Target, the tail completion protein gp17 from Propionivibrio sp. (possibly one domain of it): MSAESDVYAALSGFSGLTAIVGTAIYPDVLPEKTPYPAVVFARVRTEPVISISNVYFGADVGLQVSCWGESRTEVDAAAVQADAALKASGILPTGRQSGYDPDAGLYAAVIDTEIFEQP

Starting design, an 87-residue minibinder: MMELSLIKDGSRFIVRAPDEERVLTDPDELRRFLKELLKDVDGPRIDFTSSDAFSPRLPPNHLQVRRDLEEMFRIVMDVVRDIAAER

This is the structural model for those sequences.
Amino acid sequence: MSAESDVYAALSGFSGLTAIVGTAIYPDVLPEKTPYPAVVFARVRTEPVISISNVYFGADVGLQVSCWGESRTEVDAAAVQADAALKASGILPTGRQSGYDPDAGLYAAVIDTEIFEQP
Amino acid sequence: MMELSLIKDGSRFIVRAPDEERVLTDPDELRRFLKELLKDVDGPRIDFTSSDAFSPRLPPNHLQVRRDLEEMFRIVMDVVRDIAAER
Repeated sequence: MSAESDVYAALSGFSGLTAIVGTAIYPDVLPEKTPYPAVVFARVRTEPVISISNVYFGADVGLQVSCWGESRTEVDAAAVQADAALKASGILPTGRQSGYDPDAGLYAAVIDTEIFEQP
Repeated sequence: MMELSLIKDGSRFIVRAPDEERVLTDPDELRRFLKELLKDVDGPRIDFTSSDAFSPRLPPNHLQVRRDLEEMFRIVMDVVRDIAAER
């Protein structure tokens, strides 16, 4: 089970979030015809856990969960629900940022997570 | 316990060890450098990142970040396995 699949399950299984974004929860990149608001989750860091016998036990993974949309209000609402979804699955957020992409005309709310990935 | 950071920055591998920093572009040279650095180390702590993850523009190029992380993981784990097999 990958860290990405754990986060996807947490987000897609939380009715508070799906009531806002529907099925618009995507790995890595937003598709060309994204229905907003939408969620992207992406790996941004990996730290393998290696034993003193040089055996791989899994990895600490940094994942970002980003909510995107055409209004600040809808993005913030989605981010509240994404945060709750992660917490309900035992994935605790480690950071939060807000932003705006003027080229795309999209607001963003970014939630940082750290999750252990089994080998 | 050795702690390393390995950062992929475009075509460059940046290796940050406690007492040195090394910039390499050749994956084979990276393998040789890491093998020498880690040959007497058990259970190293190695953090993998990509400079594309810290782009000032949003969104980052997450597909490139994934490729960078996968490349670094493969290189490092091959080295760690090779060291273990030679002991």

The site is part of the target's β-sheet and its neighboring loops. The binder's fourth strand runs beside target residues 45–51, its second helix lies across the sheet from target Asp28 to Asn54, and the loop between them reaches target Trp68. All structures and binding effects here come from computation, not measurement. Each variant is compared with the working design, meaning the best so far. Residues belong to the binder unless marked as the target's.

The first variant combines Pro44Leu in the strand with Pro59Ala in the loop, where the prolines rest against target Ile50 and Trp68, respectively. The pair is predicted to enhance affinity and is carried forward. Ala59 keeps the tryptophan contact, while Leu44 and Asp42 form backbone hydrogen bonds with target Ile50 and Ile52. Proline has no backbone NH, so replacing it plausibly lets the strands pair further, though neither substitution is tested alone.

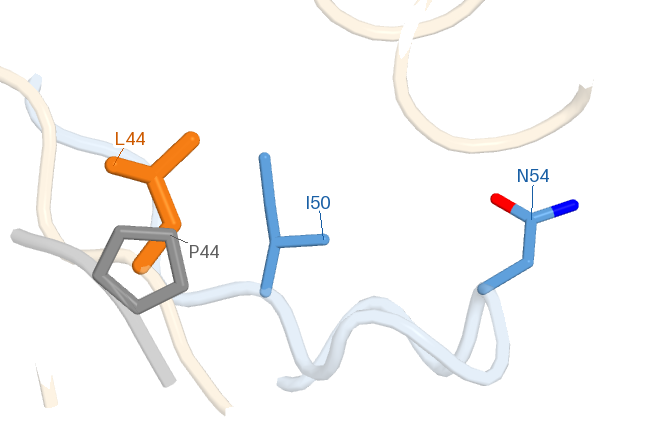
Pro44Leu beside target Ile50 and Asn54, with the old side chain gray, the new one orange and target residues blue. The close-ups each come from a single predicted structure, whose polar contacts are dashed; the text counts only contacts that most of the models share.

Next come Val76Ala and Arg87Glu. Val76, in the helix, grazes target Ile50, and the C-terminal Arg87 lies against target Ile52. This binder should bind less avidly than the working design. Neither new residue keeps a steady contact, so thinner cover over the two isoleucines may be the cost.

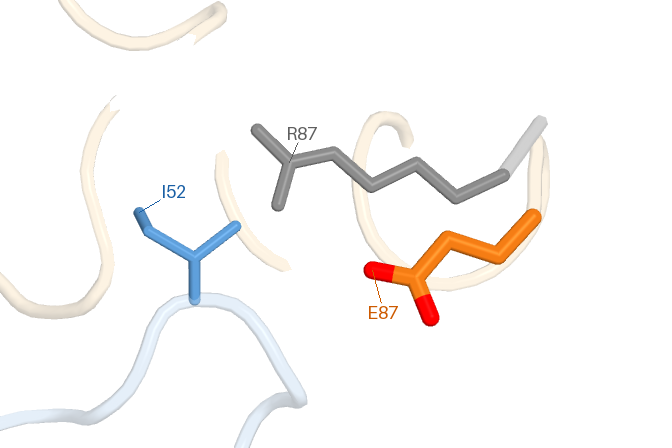
Arg87Glu near target Ile52.

Arg57Lys changes a loop residue with no lasting contact, and Phe73Asn replaces a helix ring that sits on target Pro48 and Tyr56. The model expects binding to hold, so the working design stays. Asn73 loses both contacts and Lys57 adds none, which leaves the tolerance unexplained.

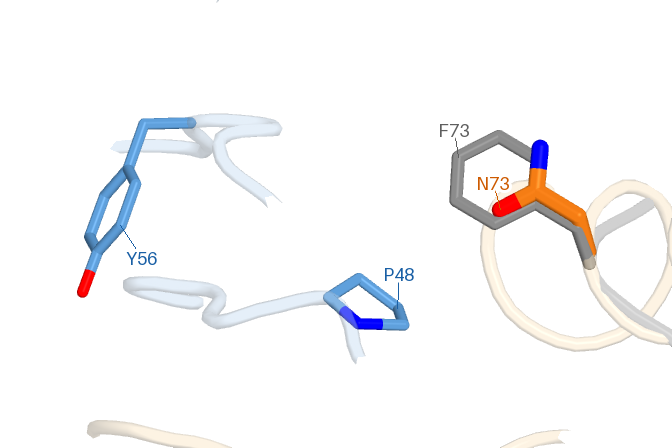
Phe73Asn with target Pro48 and Tyr56.

Arg45Tyr and Phe48His both alter the strand. Arg45 forms salt bridges with target Glu47 and Asp60, while Phe48 pairs with the backbone of target Thr46 and covers target Pro48. The predicted verdict is a large loss. No reliable pose emerges, so the cause is uncertain, but the variant both removes a complementary charge and makes a hydrophobic contact more polar.

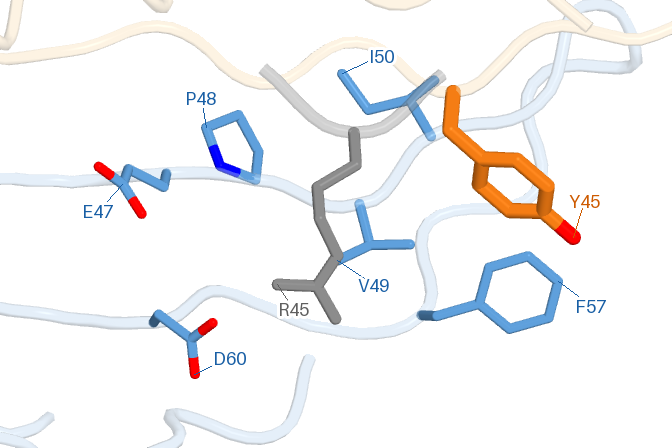
Arg45Tyr among target residues including Glu47, Val49 and Asp60.

Gly43Glu and Asp47Asn also fall in the strand. Gly43 brushes target residues 50–52, and Asp47 bridges to target Arg45 while sitting near the like charge of target Glu47. These substitutions enhance predicted affinity and join the working design. Asn47 hydrogen-bonds to the target arginine, Glu43 makes only light contact, and the binder's own Arg45 loses its salt bridges. A likely benefit is that the neutral amide keeps a polar partner without repelling the target glutamate.

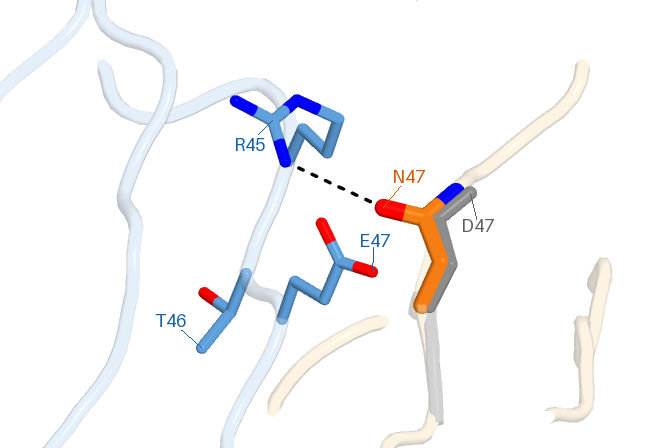
Asp47Asn with target Arg45, Thr46 and Glu47.

Glu43Trp and Arg87Trp put large rings in place of the lightly engaged glutamate and the arginine on target Ile52. The resulting binder should bind about as avidly as the working design and is not kept. Trp43 settles against target Val49, Ile50, Ser51 and Phe57, while Trp87 has no stable contact. Either the changes offset each other or neither matters much.

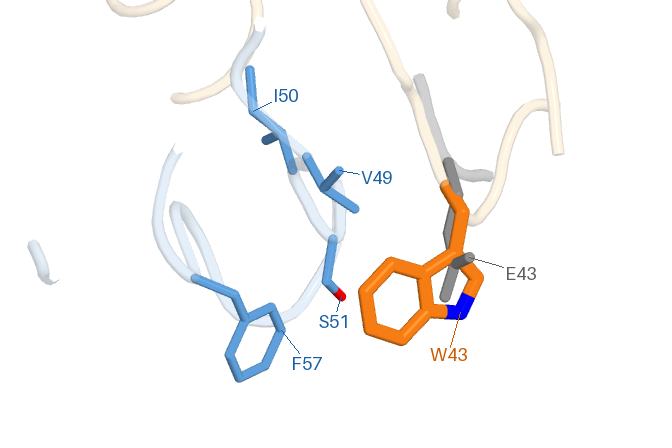
Glu43Trp with target Val49, Ile50, Ser51 and Phe57.

Leu69Phe and Ala84Arg are helix substitutions. Leu69 lies over target Arg43, Val44 and Arg45, and Ala84 just reaches target Ile52. Here the model expects binding to fall. Phe69 touches the same residues and Arg84 hydrogen-bonds to the backbone of target Ser51 and Ile52, but Asn47, Thr49 and Ala53 lose contacts with target Arg45 or Val44. The larger ring may be crowding its neighbors.

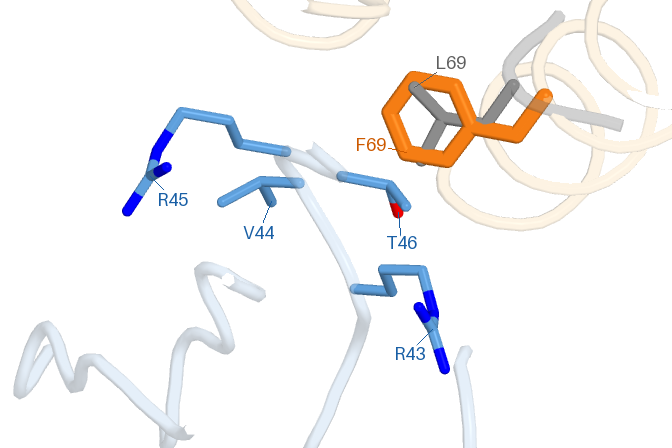
Leu69Phe over target residues 43–46.

Leu69Asp changes the same leucine on target residues 43–45, together with Arg87Met at the target Ile52 contact. The prediction is a large loss, with no dependable pose. Although target arginines are nearby, a carboxylate is probably a poor replacement for a leucine that shields target Val44, because burying a charge means stripping away its water.

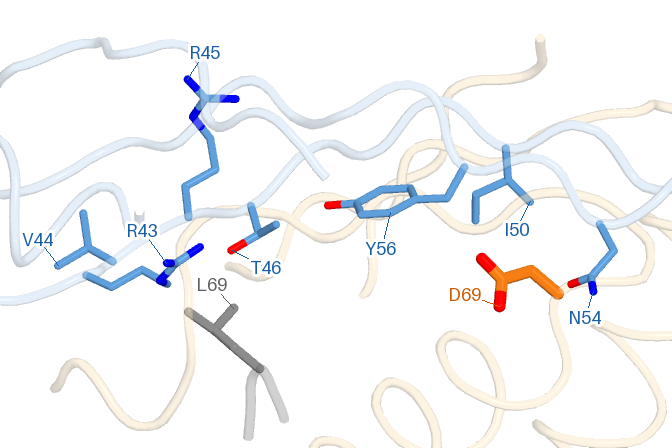
Leu69Asp laid onto the earlier design's pose, with target residues including Arg43, Val44 and Arg45.

Val41Met and Leu58Ile are both in loops. Val41 skims target Ile52, whereas Leu58 nestles among target Trp68, Gln97, Gly99, Tyr100 and Ala108. Together they reduce predicted affinity. Met41 remains peripheral, and Ile58 no longer reaches target Gln97 or Tyr100. Its different branching may fit less well, but the methionine could equally be responsible.

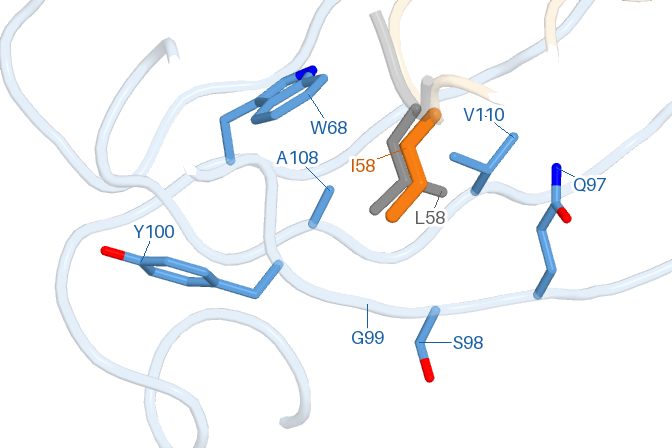
Leu58Ile with target residues including Trp68, Gln97, Tyr100 and Ala108.

Val65Gly and Arg66Ala trim adjacent helix residues. Val65 contacts target Val44, and Arg66 forms salt bridges with target Glu4 and Asp28, despite being near target Arg43. This binder should bind far less avidly than the working design. The model cannot place it with confidence. Lost charge pairing, lost packing and a glycine-weakened helix could all contribute.

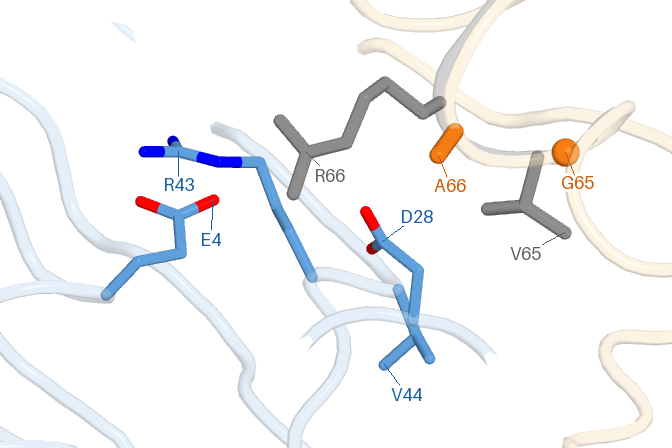
Val65Gly and Arg66Ala with target Glu4, Asp28, Arg43 and Val44.

Arg45Leu replaces the arginine now resting on target Glu47 and Val49, and Asn47Asp reverts the amide that hydrogen-bonds to target Arg45. Binding is expected to fall sharply. Leu45 still touches target Glu47, and Asp47 regains both its salt bridge and its unfavorable acidic neighbor. Removing a positive charge while adding a negative one probably suits this acidic spot badly.

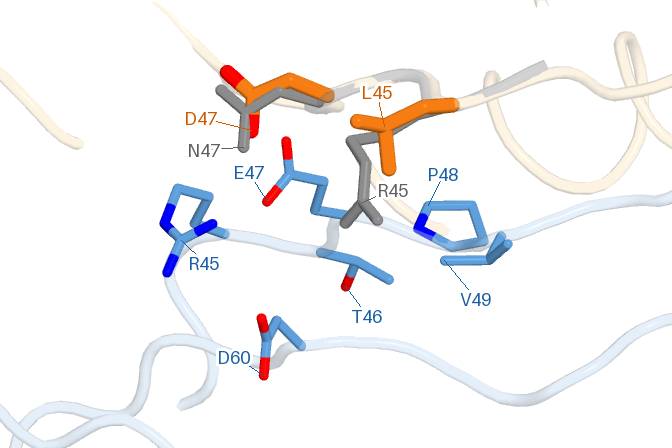
Arg45Leu and Asn47Asp with target residues including Arg45, Glu47 and Asp60.

Phe48Leu changes the strand residue on target Thr46 and Pro48. It comes with His62Phe, in the helix, where histidine touches target Ala42 and hydrogen-bonds to target Gln64 and the backbone of target Asp28. The computed verdict is a gain, and both are carried forward. Leu48 preserves the old contacts, while Phe62 gives up the hydrogen bonds and spreads across target Asp28, Val40, Ala42 and Val44. That largely nonpolar patch plausibly prefers a hydrophobic ring, though Leu48 and a restored bridge from Arg45 to target Asp60 may also help.

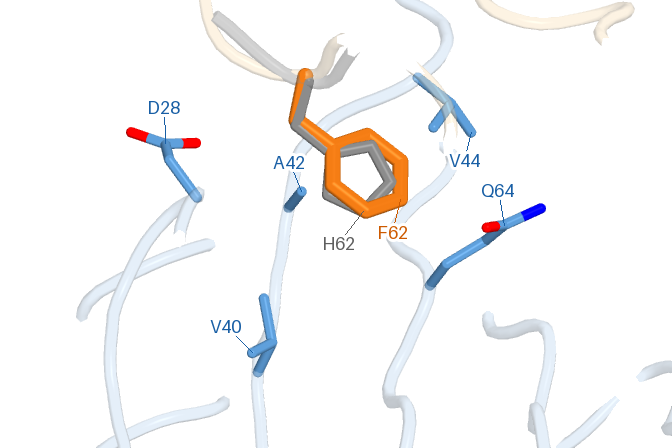
His62Phe with target Asp28, Val40, Ala42, Val44 and Gln64.

Leu58Ile returns in the pocket by target Trp68, now with Arg87Met beside target Ile52. The pair is predicted to be neutral for affinity and is not adopted. Ile58 misses target Gln97 but keeps Tyr100 this time, and Met87 makes only glancing contact. So isoleucine can be tolerated at 58, and the earlier large loss with Arg87Met more likely came from Leu69Asp.

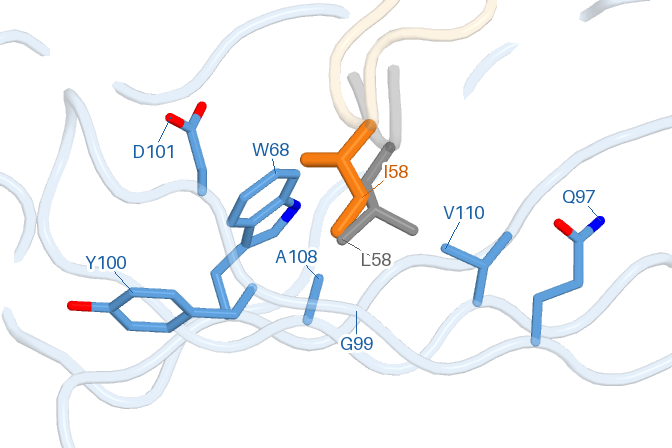
Leu58Ile with target residues including Trp68, Gly99, Tyr100 and Ala108.

Asp42Glu and Leu44Trp change the residues whose backbones pair with target Ile52 and Ile50. The variant should bind about as avidly as the working design, which stays. Both hydrogen bonds survive, and Trp44 gains contact with target Ile50 as Met77 loses it. The backbone seems to matter more here than the side chains.

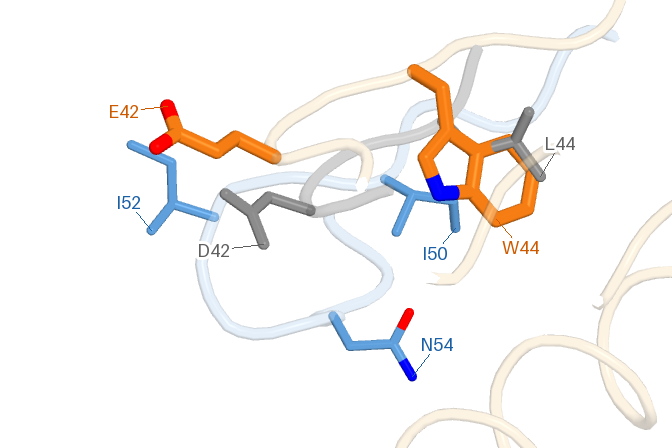
Leu44Trp and Asp42Glu with target Ile50, Ile52 and Asn54.

Phe62Val shrinks the ring on the nonpolar patch, and Arg81Tyr replaces a helix residue that faintly touches target Asn54. The model expects binding to drop. Val62 retains target Asp28 and Ala42 but cannot reach Val40 or Val44, and Tyr81 finds no consistent partner. This suggests that position 62 needs size as well as hydrophobicity.

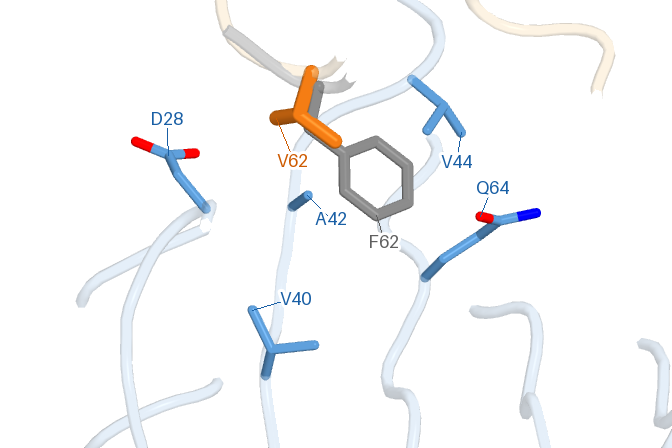
Phe62Val with target Asp28, Val40, Ala42, Val44 and Gln64.

Arg45Tyr is now paired with Leu48Asp, replacing the arginine bridged to target Asp60 and the leucine on target Thr46 and Pro48. The predicted result is a large loss. The binder shifts, Tyr45 hydrogen-bonds to target Glu47, and Asp48 leaves target Pro48 for target Arg45 and Glu47, while Asn47 loses its contacts. The new polar bonds apparently cannot replace the salt bridge and hydrophobic packing.

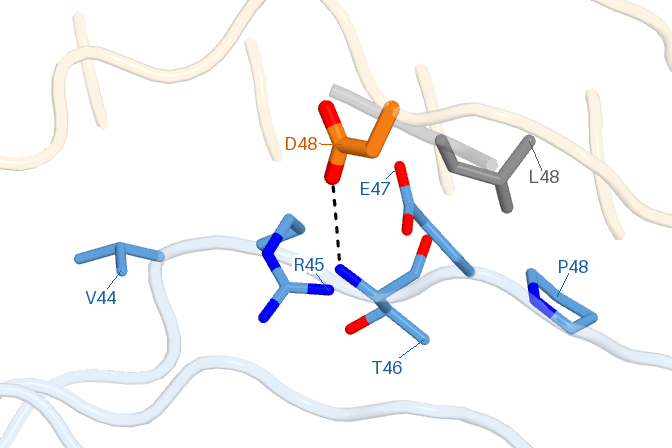
Leu48Asp with target residues 44–48.

Leu63Lys changes a helix residue on target Asp28 and Val29, accompanied by Arg87Met at target Ile52. The substitutions leave predicted affinity about the same and are not kept. Lys63 touches target Val29 but forms no salt bridge with target Asp28, and Met87 maintains the isoleucine contact. Both positions probably lie near enough to the rim to accept varied side chains.

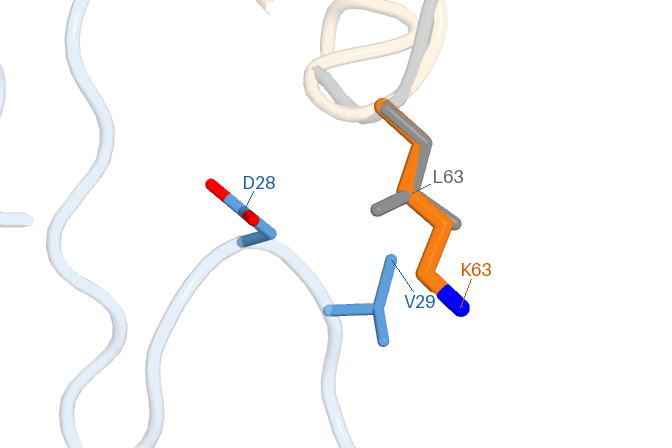
Leu63Lys with target Asp28 and Val29.

The best design overall carries Gly43Glu, Pro44Leu, Asp47Asn, Phe48Leu, Pro59Ala and His62Phe. It is predicted to bind far better than the start, with a confidently modelled interface.

Its sequence is: MMELSLIKDGSRFIVRAPDEERVLTDPDELRRFLKELLKDVDELRINLTSSDAFSPRLAPNFLQVRRDLEEMFRIVMDVVRDIAAER

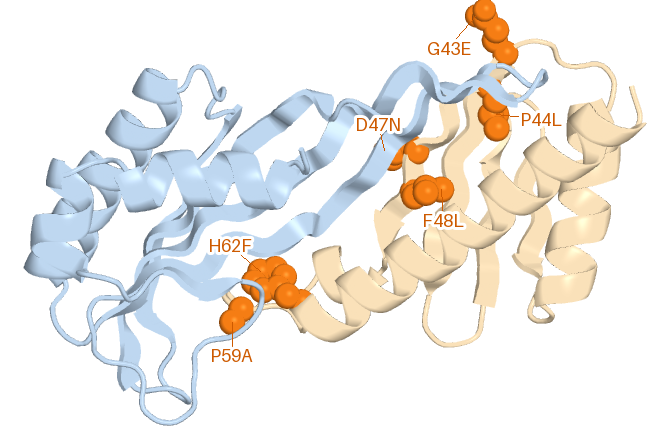
The final complex, with the target pale blue, the binder pale orange and side chains that differ from the start as orange spheres.

The predictions favor a binder that extends the target's sheet, with backbone hydrogen bonds from positions 42, 44, 46 and 48 to target Ile52, Ile50, Pro48 and Thr46, and no proline at 44. Along that strand they favor arginine at 45 near target Glu47 and Asp60, a neutral amide at 47, and a hydrophobic residue such as leucine at 48.

Across the face of the sheet, they favor a large hydrophobic ring at 62, Val65 and Leu69 over target Val44, Arg66 toward target Glu4 and Asp28, and leucine or possibly isoleucine at 58 by target Trp68. Positions 43, 63, 73 and 87 appear more forgiving, and extra bulk at 43 or 44 brings no computed gain. Since all substitutions come in pairs, these assignments are inferences. The largest predicted losses argue against removing Arg45, stripping the side chains at 65 and 66, or putting polar or charged groups in place of the hydrophobic residues at 48 and 69.